# Side-chain requirements of an antibody interface with a clostridial DUF3885 protein

The target was a DUF3885 domain-containing protein from Clostridium, possibly a single domain of a longer chain. Its site comprised aromatic and aliphatic side chains on β-strands, bordered by helices and loops rich in acidic residues.

Target sequence: MTVNQFKEDTITNDLSFFYRDKEYFIFLLNDGYHVGQYDDESNEKVFGKYKDIDKNFNDMIENWFIEDKLLKNIINEIKINY

The binder was an antibody Fv, with its heavy chain (HC) and light chain (LC) each numbered sequentially.

Starting design: VH: DVQLQESGPSLVKPSQTLSLTCSVTGDSRSIPFMSWIRKFPGNRLEYMGYVFLFGRTYYNPSLKSRISITRDTSKNQYYLDLNSVTTEDTATYYCANIRRGYWGQGTLVTVSA VL: DIVLTQSPATLSVTPGNSVSLSCRASQSVNSFLHWYQQKSHESPRLLIKYVSFSLSGIPSRFSGSGSGTDFTLSINSVETEDFGMYFCQQYGQGPPTFGGGTKLEIK

All structures were computed, and every statement about binding rests on a prediction rather than a measurement. Each mutant was made from, and compared with, the current lead.

## 1. HC F54Y/R99Y

Introducing HC F54Y/R99Y left predicted affinity essentially unchanged, and the starting design was retained. HC Tyr54 exchanged packing on target Phe25 and Glu44 for hydrogen bonds to the target backbone from Tyr38 to Asp40. HC Tyr99 reached target Leu29 but lacked the arginine's backbone hydrogen bonds and salt bridge to target Asp14. Gains and losses may have cancelled.

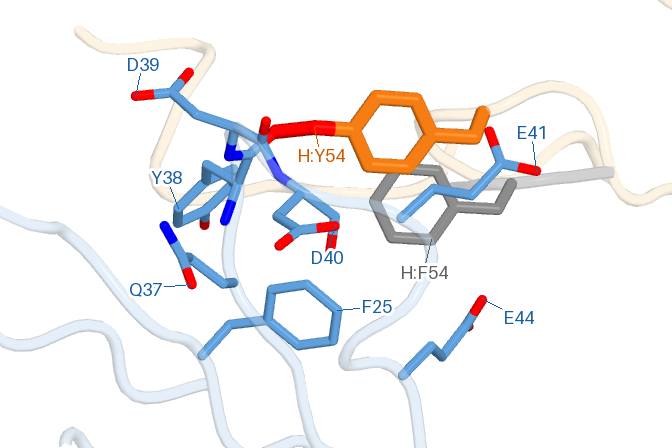
HC F54Y is shown with the old side chain gray, the new one orange, and target residues including Phe25, Tyr38 and Asp40 blue. Each close-up shows one of several predicted models, with close polar atoms joined by dashes; only those that persist from model to model count as bonds in the text.

## 2. HC P32R/R100Q

When HC P32R/R100Q was introduced, the predicted complex was weaker. HC Pro32 had rested on target Phe27, while HC Arg100 had contacted target Asp14 and the Tyr82 backbone. Neither replacement could be placed reliably, leaving the cause unresolved.

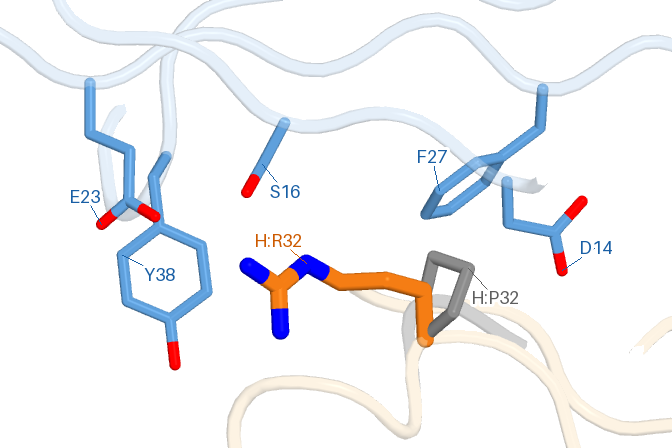
HC P32R is shown near target Asp14, Phe27 and Tyr38.

## 3. HC F33V/F52L

In the calculations, HC F33V/F52L appeared to boost binding, and this mutant became the current lead. HC Val33 kept target Leu29 and added Phe27, while HC Leu52 kept target His34 and exchanged Phe25, Phe27 and Glu44 for Leu29. HC Tyr50, Tyr58 and Asn97 gained contacts, although HC Arg29 and Arg100 lost some. Smaller side chains may have let the loops settle differently, but neither substitution was tested alone.

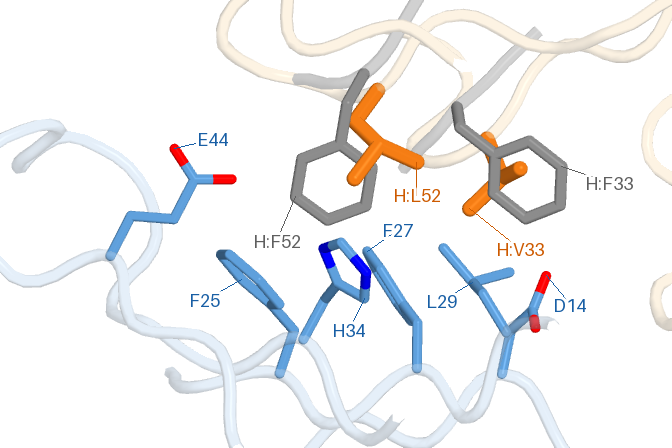
HC F33V/F52L is shown with target Phe25, Phe27, Leu29 and His34.

## 4. HC Y58R/LC F32T

The predicted effect of HC Y58R/LC F32T on binding was unfavorable. HC Tyr58 had packed against and hydrogen-bonded to target Asn30, and LC Phe32 had lain against target Ile53. Either ring may have mattered, but the modelled geometry was too uncertain to tell.

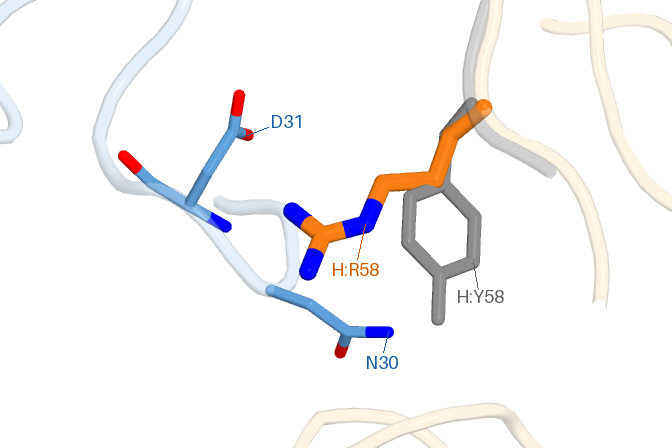
HC Y58R is shown beside target Asn30 and Asp31.

## 5. LC F53I

The LC F53I mutant looked equivalent in predicted binding and was not adopted. Isoleucine preserved the phenylalanine's contact with target Thr12 but not Glu8, suggesting that this CDR-L2 position did not strictly require a ring.

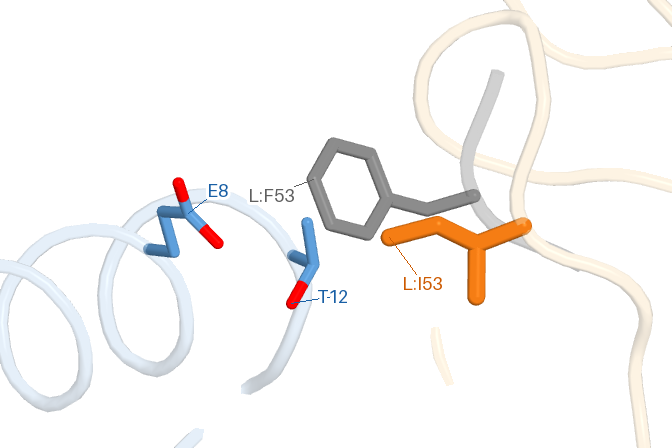
LC F53I is shown with target Glu8 and Thr12.

## 6. HC P32L

Next to the current lead, the HC P32L variant was predicted to bind far better, and replaced it. Proline had touched only target Phe27, whereas leucine also reached Asp14, Phe25 and Tyr38. HC Arg29 and Arg100 regained hydrogen bonds to the target backbone. The large gain from this single CDR-H1 substitution probably reflected fuller burial of the target's aromatic patch by a longer nonpolar side chain.

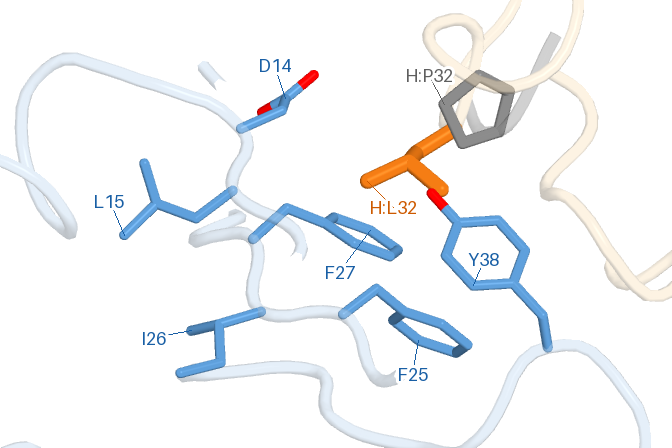
HC P32L is shown among target Asp14, Phe25, Phe27 and Tyr38.

## 7. HC V33Y

Introducing HC V33Y decreased predicted affinity. Tyrosine added target Leu29 to the valine's Phe27 contact, but HC Leu32 and Arg99 ceased to pack against target Asp14. A ring here may have displaced its neighbors, consistent with the earlier gain when HC Phe33 was among the residues replaced.

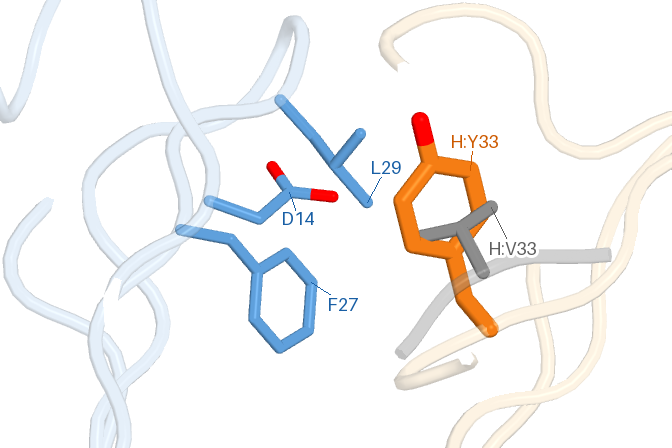
HC V33Y is shown with target Asp14, Phe27 and Leu29.

## 8. HC Y50F/LC F53A

With HC Y50F/LC F53A, the modelled complex was far weaker. HC Tyr50 had packed against target Leu29, which phenylalanine only grazed. LC Ala53 made no stable contact where the ring had covered target Glu8 and Thr12. Alanine was perhaps too short for a position that had tolerated isoleucine, although the two losses could not be separated.

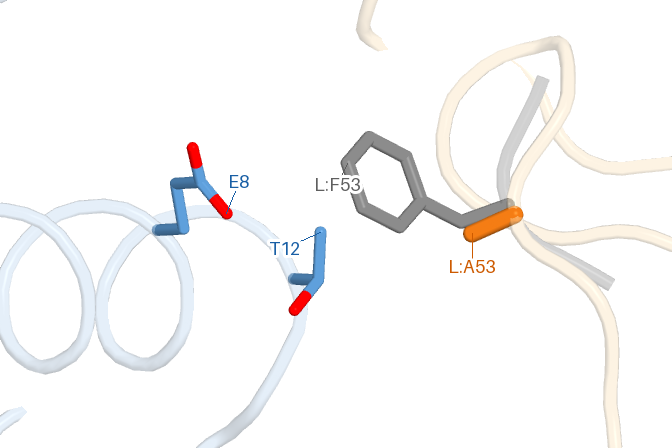
LC F53A is shown opposite target Glu8 and Thr12.

## 9. HC F54N

HC F54N appeared to compromise computed binding severely. The phenylalanine had contacted target Phe25, Tyr38, Glu41 and Glu44, and no dependable arrangement emerged for asparagine. Given the tolerance of tyrosine in mutant 1, this CDR-H2 position probably needed a broad surface that a small amide could not supply.

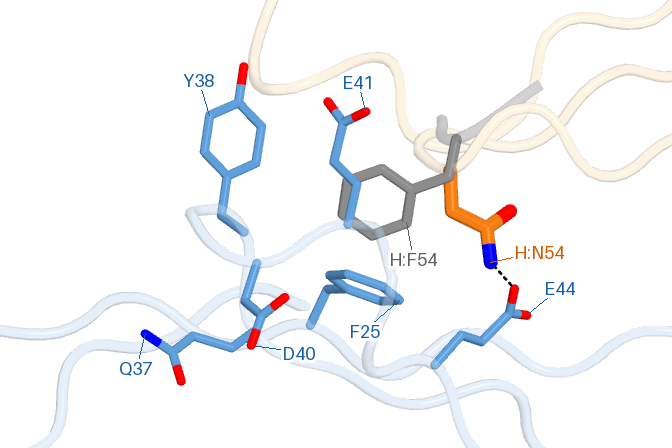
HC F54N is shown with target Phe25, Tyr38, Glu41 and Glu44.

## 10. HC R99S

The predicted effect of HC R99S was favorable, and the substitution was carried forward. Arginine had formed a salt bridge with target Asp14 and hydrogen bonds to the target backbone at Ile11, Asn13 and Leu28. Serine simply hydrogen-bonded to Asp14, while LC Phe32 gained target Lys51 and LC Lys49 shifted to the target Ile11 backbone. These contacts did not readily explain the gain; accommodating a long, charged side chain may have cost more than its bonds repaid.

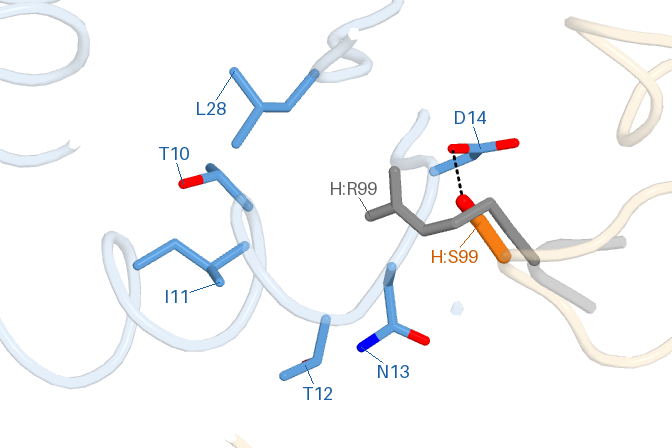
HC R99S is shown with target Ile11, Asn13, Asp14 and Leu28.

## 11. LC F53Y/G92Y

The LC F53Y/G92Y mutant looked like an improvement in predicted binding and became the current lead. LC Tyr53 kept the phenylalanine's contact with target Ile11 and exchanged target Ile53 for Glu8. LC Gly92 had scarcely reached target Lys51, whereas tyrosine packed against it and formed a backbone hydrogen bond. That added contact was a plausible cause, but neither substitution was isolated.

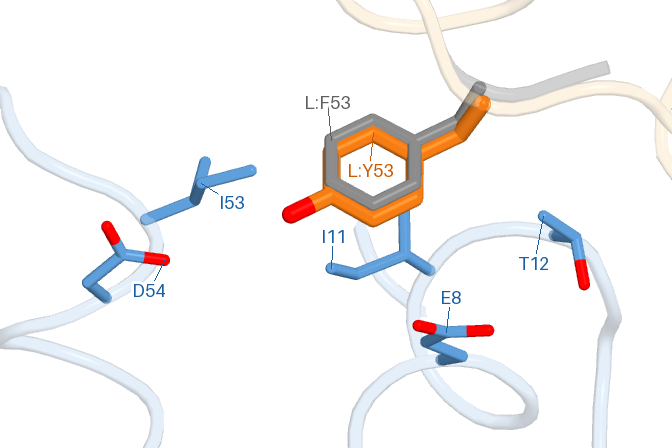
LC F53Y is shown with target Glu8, Ile11 and Ile53.

## 12. LC Q93T

Compared with the current lead, the LC Q93T variant was predicted to bind about equally well and was not retained. Neither glutamine nor threonine engaged the target persistently, which probably explained the tolerance.

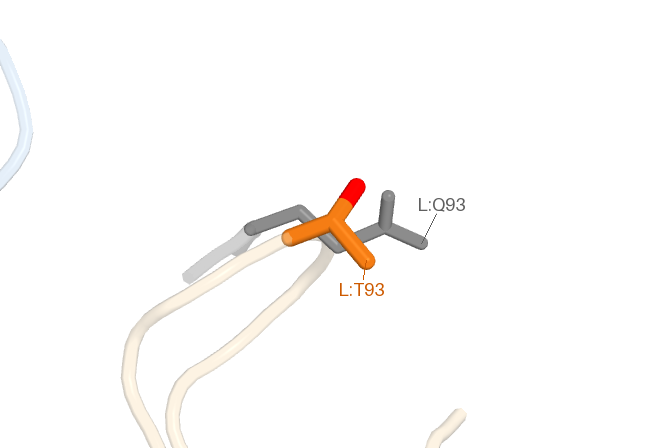
LC Q93T is shown with no target residue close enough to draw.

## 13. HC L52E/LC P95H

Introducing HC L52E/LC P95H lowered computed affinity. HC Glu52 kept the leucine's contact with target Phe27, lost Leu29 and brought a negative charge near target Glu44. LC position 95 had no lasting contact in either form. Repulsion was a likely explanation, although removing the proline could have altered CDR-L3.

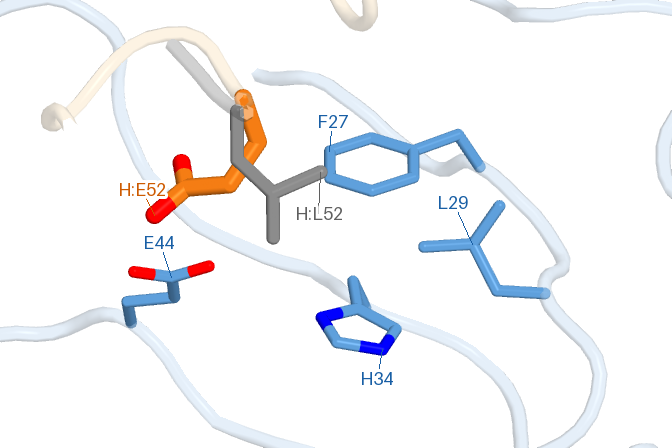
HC L52E is shown with target Phe27, Leu29 and Glu44.

## 14. LC V29I

When LC V29I was introduced, the predicted complex was about as tight, and the current lead stood. Neither side chain made sustained contact with the target, and HC Leu52 lost its packing on target Leu29 without evident penalty.

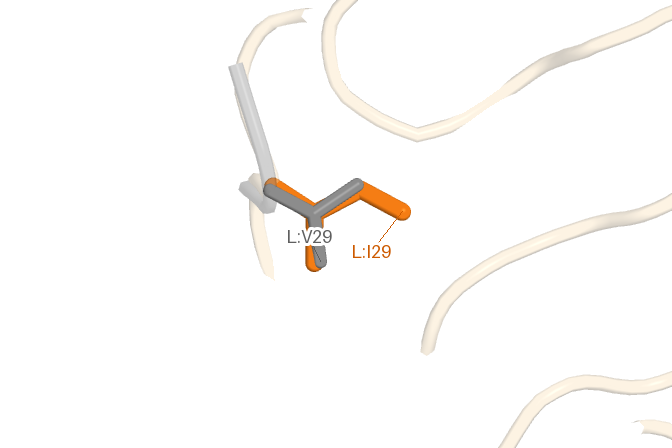
LC V29I is shown without any nearby target residue.

## 15. HC R29K/L52F

In the calculations, HC R29K/L52F appeared to impair binding greatly. HC Arg29 had formed salt bridges with target Glu23 and Asp39, but lysine retained only the former. HC Phe52 kept target Phe27 and lost Leu29, a contact that had seemed dispensable in mutant 14. The loss of arginine's broad guanidinium group, the restored bulk at HC position 52, or both may have been responsible.

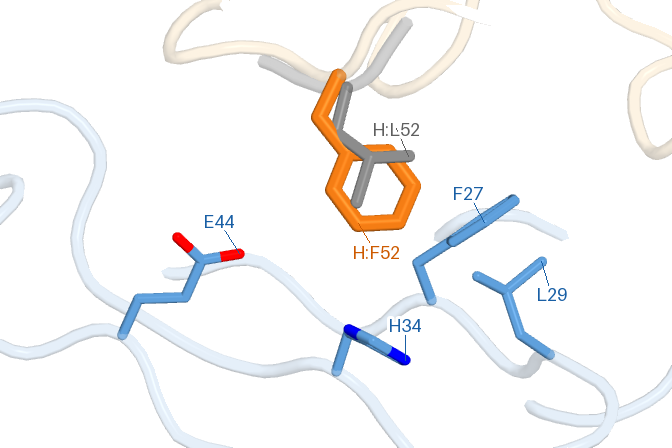
HC L52F is shown with target Phe27, Leu29, His34 and Glu44.

## 16. LC Y92R

The computed effect of LC Y92R on binding was unfavorable. Arginine only brushed target Asn30 and Lys51, forfeiting the tyrosine's packing and backbone hydrogen bond. A neutral ring probably suited the lysine's aliphatic stem better than another positive side chain did.

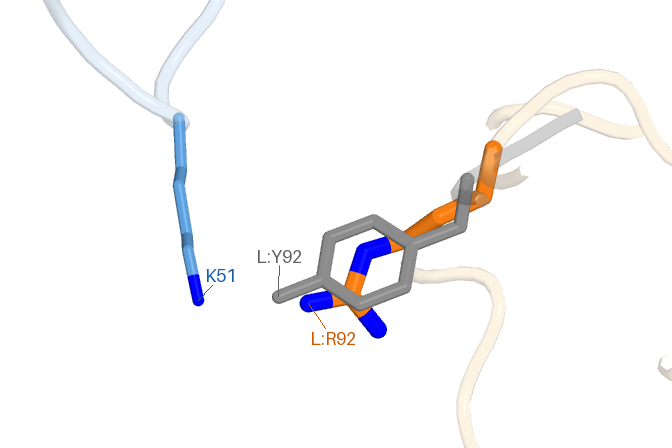
LC Y92R is shown beside target Lys51.

## The resulting design and the target's preferences

Mutant 11 was the best design overall. It carried HC P32L/F33V/F52L/R99S and LC F53Y/G92Y, and was predicted to bind far better than the starting design, through a confidently modelled interface.

Final design: VH: DVQLQESGPSLVKPSQTLSLTCSVTGDSRSILVMSWIRKFPGNRLEYMGYVLLFGRTYYNPSLKSRISITRDTSKNQYYLDLNSVTTEDTATYYCANISRGYWGQGTLVTVSA VL: DIVLTQSPATLSVTPGNSVSLSCRASQSVNSFLHWYQQKSHESPRLLIKYVSYSLSGIPSRFSGSGSGTDFTLSINSVETEDFGMYFCQQYYQGPPTFGGGTKLEIK

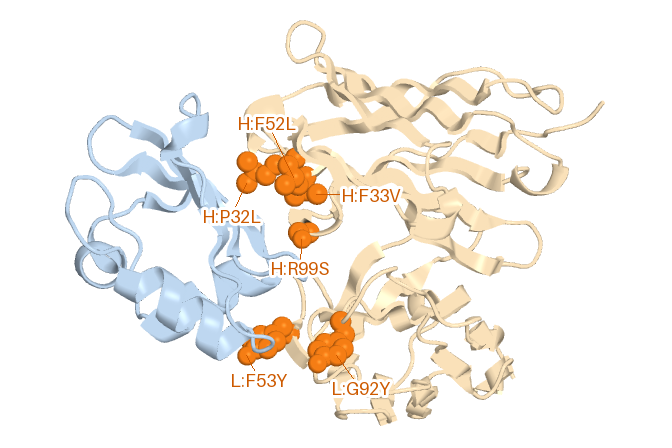
The final complex is shown with the target pale blue, the binder pale orange and side chains differing from the start as orange spheres.

The predictions favored nonpolar coverage of target Phe25, Phe27, Leu29 and Tyr38, with side-chain size matched to each position. The clearest preferences were for leucine at HC 32, an aromatic ring at HC 54 and valine over tyrosine at HC 33. Paired substitutions also supported HC Leu52 and Tyr50.

Around this core, the predictions favored serine over arginine at HC 99, and tyrosine at LC 92 against target Lys51. Less directly, they supported HC Arg29 bridging target Glu23 and Asp39, and a sizeable side chain at LC 53 against the target helix bearing Glu8 and Ile11.

They argued against a small polar residue at HC 54 and arginine at LC 92 and, from paired substitutions only, against arginine at HC 32, glutamate or phenylalanine at HC 52, and alanine at LC 53. Despite the site's acidic border, no mutant that introduced an arginine improved predicted binding, and the largest gain came from a leucine that reached across the aromatic patch.